Scientist: The target is a MoaD/ThiS family protein from Chloroflexota.

Its sequence: MPTLRIPTHLRSHTEEQREVRVSGDTVAKILADFATRYPAVRPHVFDENGELRPFVNLFLNDEDVRFLQGTETHVNEDDRLMLLSTVAGG

The starting nanobody: QVQLVESGGGVVQAGGSLRLSCAASGSGVRFLAMAWYRQAPGNVRRLVAAISRSGSSSNYEDSVRGRFTISRDNAENTVSLQMNSLKPEDTAIYYCNVHVVDILTDEYSHSWGQGTQVTVSS

Where is the site?

Colleague: It spans the target's strands around F59 and L84, an acidic loop at D62 and E63, helical F67 and L68, and basic R5, R11 and R18. Numbering is sequential along each chain, with no antibody scheme. All structures and binding changes here are computed, not measured.

Scientist: Does the nanobody mutant A33V+S57Y bind more strongly than the start, or more weakly?

Colleague: More strongly, in the prediction, making it the incumbent on which further swaps build. In CDR1, A33 only grazes the target's D64 and F67, whereas valine rests against F59 and F67. In CDR2, Y57 keeps serine's contact with target F67 and adds L68. The pose shifts: binder S52 and S54 gain hydrogen bonds to target E63, while binder H99 leaves target F59 and L84. Better hydrophobic coverage plausibly helps, though neither swap can be credited alone.

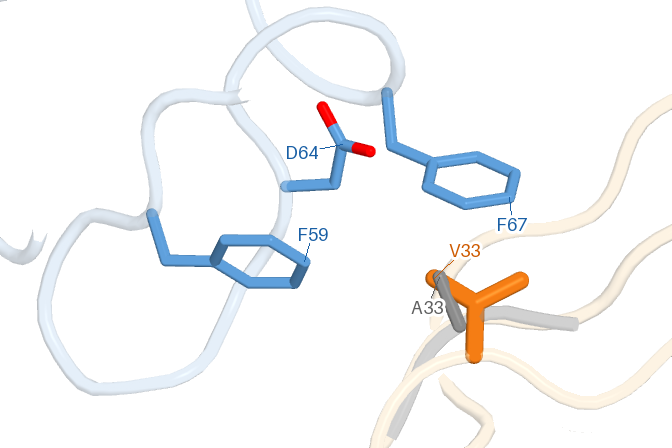
A33V, old side chain gray and new orange, with target F59, D64 and F67 in blue. The close-ups each come from a single predicted structure, whose polar contacts are dashed; a bond that most other predictions lack is treated as absent in the text.

Scientist: How would R30L+S52D change engagement?

Colleague: Predicted engagement weakens greatly, leaving no reliable pose. Leucine cannot reproduce R30's salt bridge to target D62. S52 hydrogen-bonds to target E63 and touches F67, so aspartate may bring like charges together. Either could be responsible.

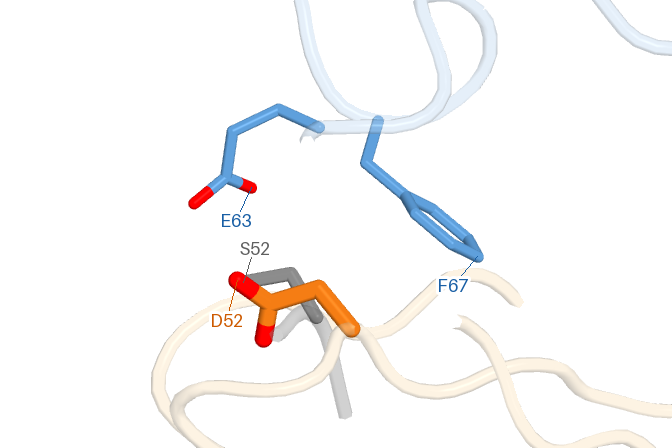
S52D with target E63 and F67.

Scientist: What does R30F+Y57W do to recognition?

Colleague: Modelled recognition suffers badly, and the binder's placement becomes uncertain. Again the charge that pairs with target D62 goes, and tryptophan may be too bulky for tyrosine's place against target F67 and L68.

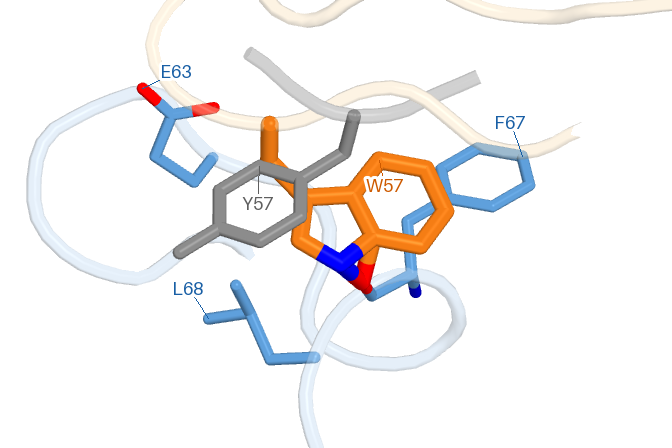
Y57W with target E63, F67 and L68.

Scientist: Is V33W+Y108T a stronger binder or a weaker one?

Colleague: A much weaker one, as computed, with no dependable complex. Tryptophan may overfill V33's space against target F59 and F67. In CDR3, Y108 lies across the target's N57, F59, L84, S85 and T86, a surface threonine is probably too small to cover.

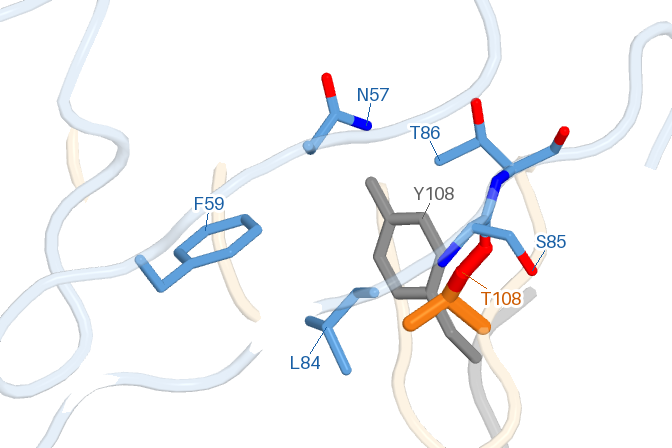
Y108T with target N57, F59, L84, S85 and T86.

Scientist: How would S52E+Y57F alter engagement?

Colleague: It is predicted to weaken sharply, and no convincing pose emerges. Glutamate puts an acid where S52 bonds to the target's acidic E63, suggesting repulsion. Phenylalanine keeps a ring for target F67 and L68, although the missing hydroxyl could matter too.

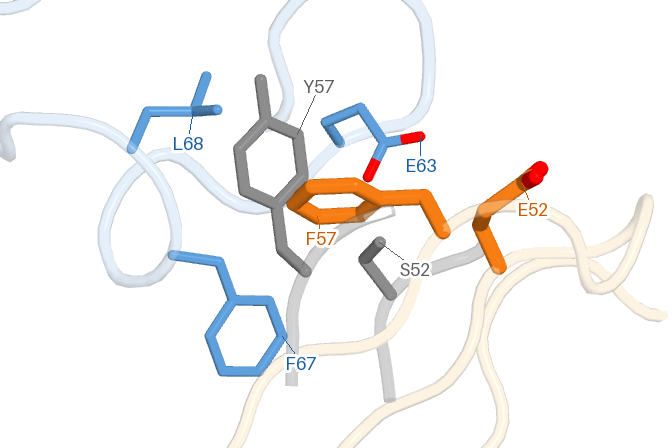
S52E+Y57F with target E63, F67 and L68.

Scientist: Help me understand how S54G+Y108I affects recognition.

Colleague: Recognition suffers severely in the model, which cannot place the binder reliably. S54 holds target E63 through both backbone and side chain; glycine removes the hydroxyl and may loosen the loop. Isoleucine is hydrophobic, but may fit poorly where Y108's flat ring meets target F59 and L84.

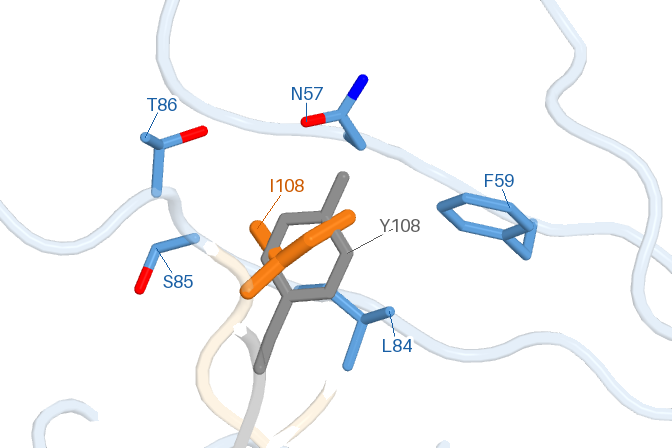
Y108I with target N57, F59, L84, S85 and T86.

Scientist: Which describes S52Y+Y57L, stronger or weaker?

Colleague: Far weaker, by prediction, without a trustworthy pose. Tyrosine could crowd the spot where little S52 meets target E63 and F67, while leucine gives up the aromatic ring lying against target F67 and L68.

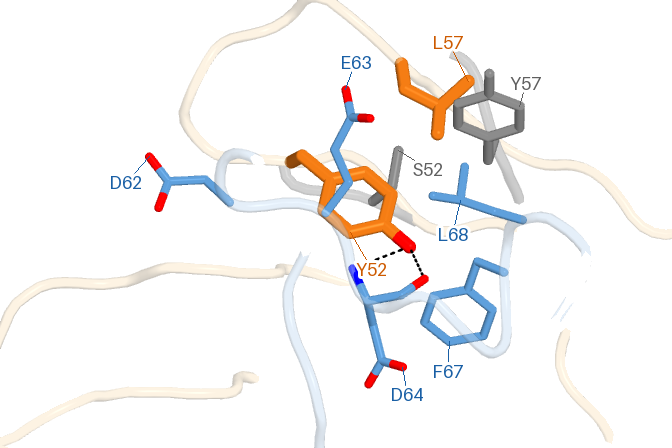
S52Y+Y57L with target D62, E63, D64, F67 and L68.

Scientist: What happens to engagement with I51P+I103P?

Colleague: Computed engagement weakens. I51's faint contact with target F67 disappears, and position 103 brushes target R5 instead of R18. More tellingly, binder S52 loses its hold on target E63 and F67, and binder S54 loses a hydrogen bond to that glutamate. Proline restricts the backbone, so P51 may disturb its neighbours, though P103 could contribute.

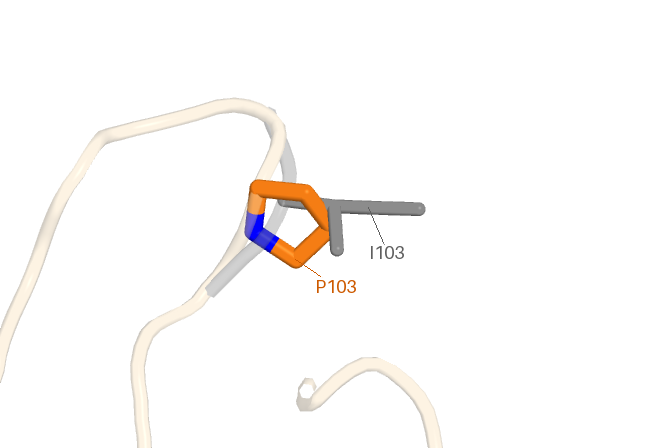
I103P, with no target residue near enough to draw.

Scientist: How well does R53E+Y57Q recognise the target?

Colleague: Much less well, the prediction says, and its position is unresolved. R53 lies against target D62, which glutamate would probably repel. Polar glutamine also seems a poor substitute for Y57 on the target's hydrophobic F67 and L68.

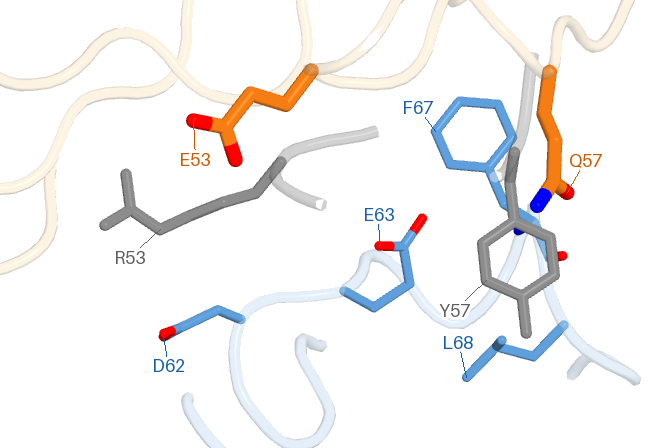
R53E+Y57Q with target D62, E63, F67 and L68.

Scientist: Is R53Q+D106T stronger or weaker than the incumbent?

Colleague: It is expected to be much weaker, with no settled pose. D106 forms salt bridges with the target's R5, R11 and R18, which neutral threonine cannot replace. That looks costly, but glutamine may also change the contact with target D62.

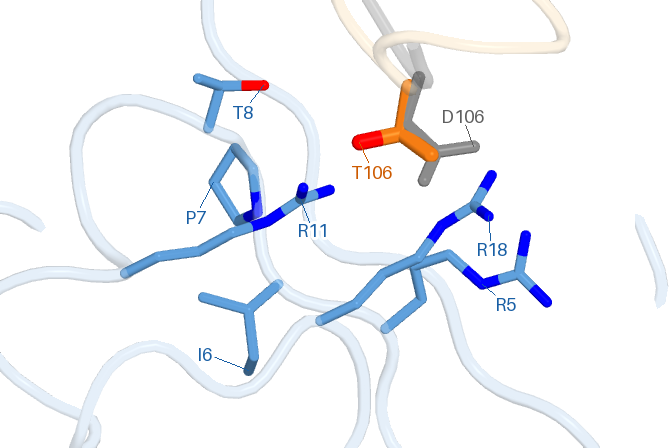
D106T laid onto the incumbent's pose, with target R5, I6, P7, T8, R11 and R18.

Scientist: How would S52N alone change engagement?

Colleague: It greatly weakens predicted engagement, and no credible pose remains. Here the position is isolated. Asparagine is neutral and can hydrogen-bond, so serine's fit against target E63 and F67 seems to depend on size and geometry.

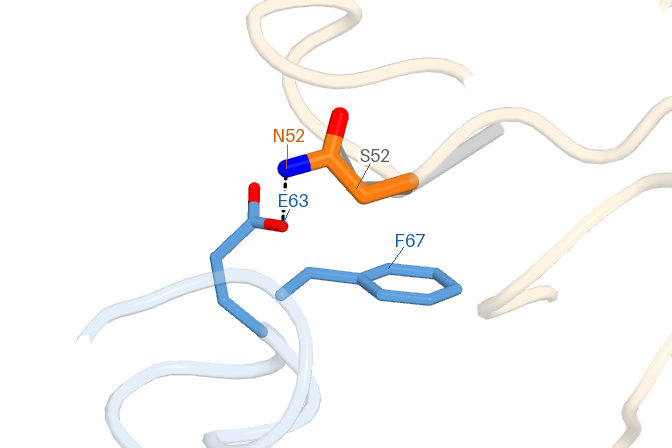
S52N with target E63 and F67.

Scientist: What is the effect of S109I on recognition?

Colleague: Predicted recognition improves, and this mutant becomes the incumbent. Neither serine nor isoleucine touches the target consistently here, although binder V101 gains contact with target L84. Isoleucine might favor a useful extended shape in CDR3, but direct contacts don't explain the gain.

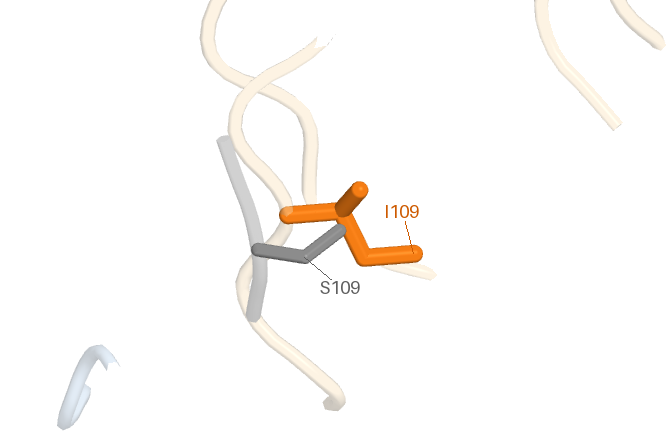
S109I, with no target residue near enough to draw.

Scientist: Does S52P make a stronger binder or a weaker one?

Colleague: A far weaker one in the model, with its placement in doubt. Proline is compact, but lacks the hydroxyl that bonds to target E63, and may bend the loop beside target F67.

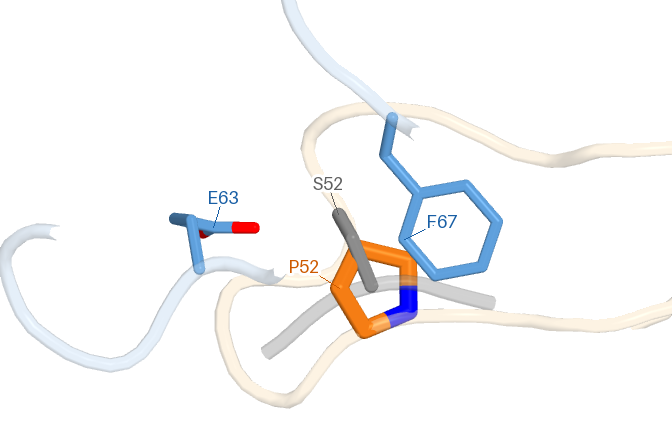
S52P with target E63 and F67.

Scientist: How does L32F+Y108L affect engagement?

Colleague: Modelled engagement weakens. F32 keeps leucine's contacts with target F59, D62 and M82. L108 retains most of tyrosine's partners and forms backbone hydrogen bonds with target S85 and V87, and other CDR3 contacts appear. The contacts therefore don't explain the loss; the fit may simply be poorer.

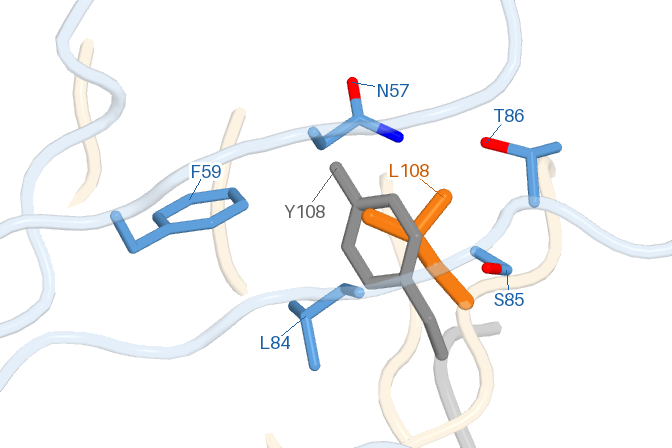
Y108L with target N57, F59, L84, S85 and T86.

Scientist: And recognition with L32Y+A50G?

Colleague: It looks essentially the same in the prediction, so the incumbent stays. Y32 keeps leucine's partners and adds a hydrogen bond to target D62, while position 50 still only skims target F67. Elsewhere, binder R53 gains a salt bridge to target D62 as binder R30 loses its own, and binder D106 loses its bridge to target R18. Gains and losses may cancel.

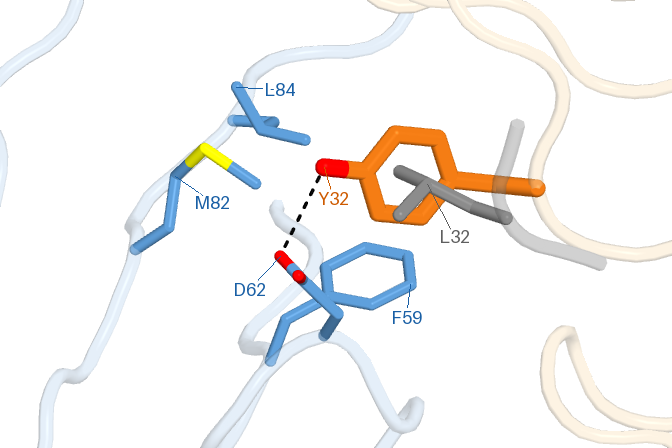
L32Y with target F59, D62, M82 and L84.

Scientist: Is the V101Y+D106I mutant a stronger binder than the incumbent, or a weaker one?

Colleague: A much weaker one, by prediction, and no reliable pose survives. Isoleucine cannot make D106's salt bridges with target R5, R11 and R18, and tyrosine may be too large for V101's place against target M82 and L84. Both mutants that remove this aspartate fare badly, which suggests its charge matters, though each carries a second swap.

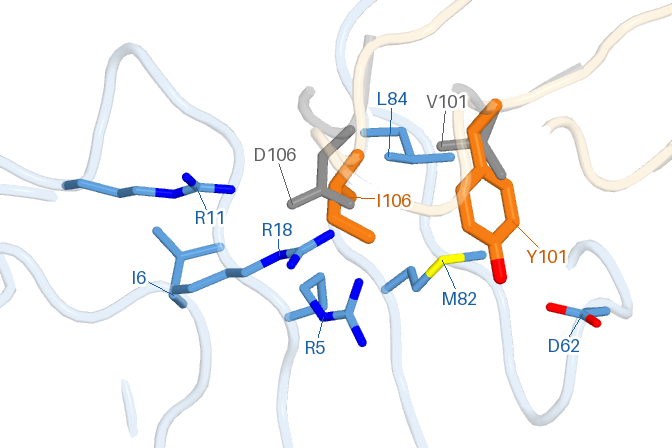
V101Y+D106I laid onto the incumbent's pose, with target R5, I6, R11, R18, D62, M82 and L84.

Scientist: How would R53S+I103D change engagement?

Colleague: Predicted engagement strengthens, and this mutant becomes the incumbent. Where arginine leans on target D62, serine hydrogen-bonds to that residue's backbone, keeping the backbone bond to target E63. D103 retains isoleucine's backbone hydrogen bond to target R18, and its negative charge may suit that basic neighbourhood. Either swap, or both, could supply the gain.

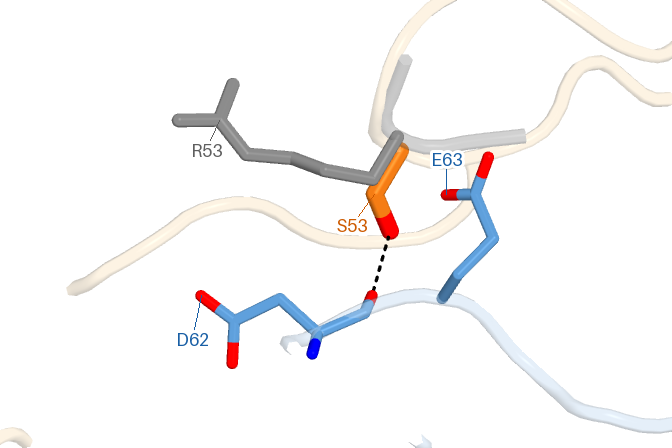
R53S with target D62 and E63.

Scientist: What does S58A+H110E do to recognition?

Colleague: Computed recognition suffers, so the incumbent stays. Position 58 only grazes target F67, as serine or alanine. H110 rests against target T86, whereas glutamate makes no lasting contact. That loss is the likelier cause, although the swaps are not separated. New contacts from binder N59 to target F67 and from binder V101 to target M82 apparently don't compensate.

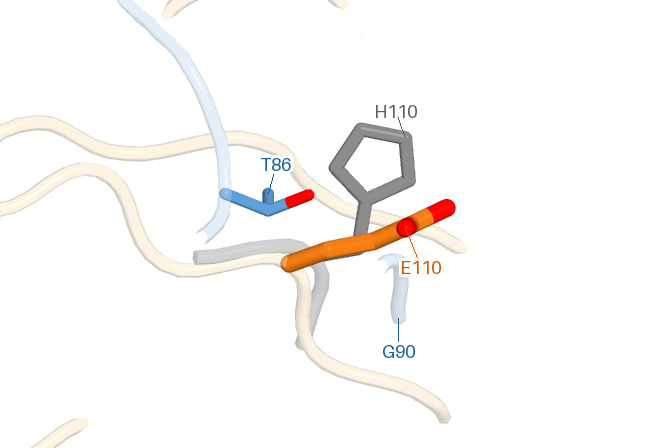
H110E with target T86 and G90.

Scientist: Which design comes out best overall?

Colleague: The one carrying A33V+R53S+S57Y+I103D+S109I. It is predicted to bind far better than the start, and its interface is modelled with confidence.

Its sequence: QVQLVESGGGVVQAGGSLRLSCAASGSGVRFLVMAWYRQAPGNVRRLVAAISSSGSYSNYEDSVRGRFTISRDNAENTVSLQMNSLKPEDTAIYYCNVHVVDDLTDEYIHSWGQGTQVTVSS

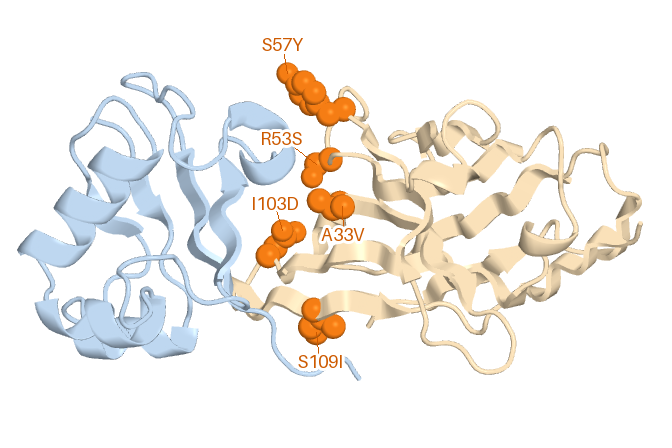
The whole final complex, target pale blue and binder pale orange, with side chains that differ from the start as orange spheres.

Scientist: So what does this target want from a binder?

Colleague: The predictions favor hydrophobic cover for the target's strands and helix: binder L32 on target F59, compact V33 and aromatic Y57 on target F67, V101 on target L84, and Y108 across target F59 and L84. Isoleucine is preferred to serine at binder 109, which touches target V87 in the final complex.

At the target's acidic D62 and E63, they favor small hydrogen-bonding serines at binder 52, 53 and 54, with binder R30 supplying a salt bridge. The target's R5, R11 and R18 suit an acid at binder 106, and perhaps another at 103.

The clearest thing to avoid is replacing binder S52, where even single swaps sharply weaken predicted binding. The predictions also argue against acids facing the acidic loop, prolines in the binding loops, very bulky residues at binder 33 or 101, and giving up binder R30, Y57, D106, Y108 or H110. Those lessons come from paired swaps, so they are less certain.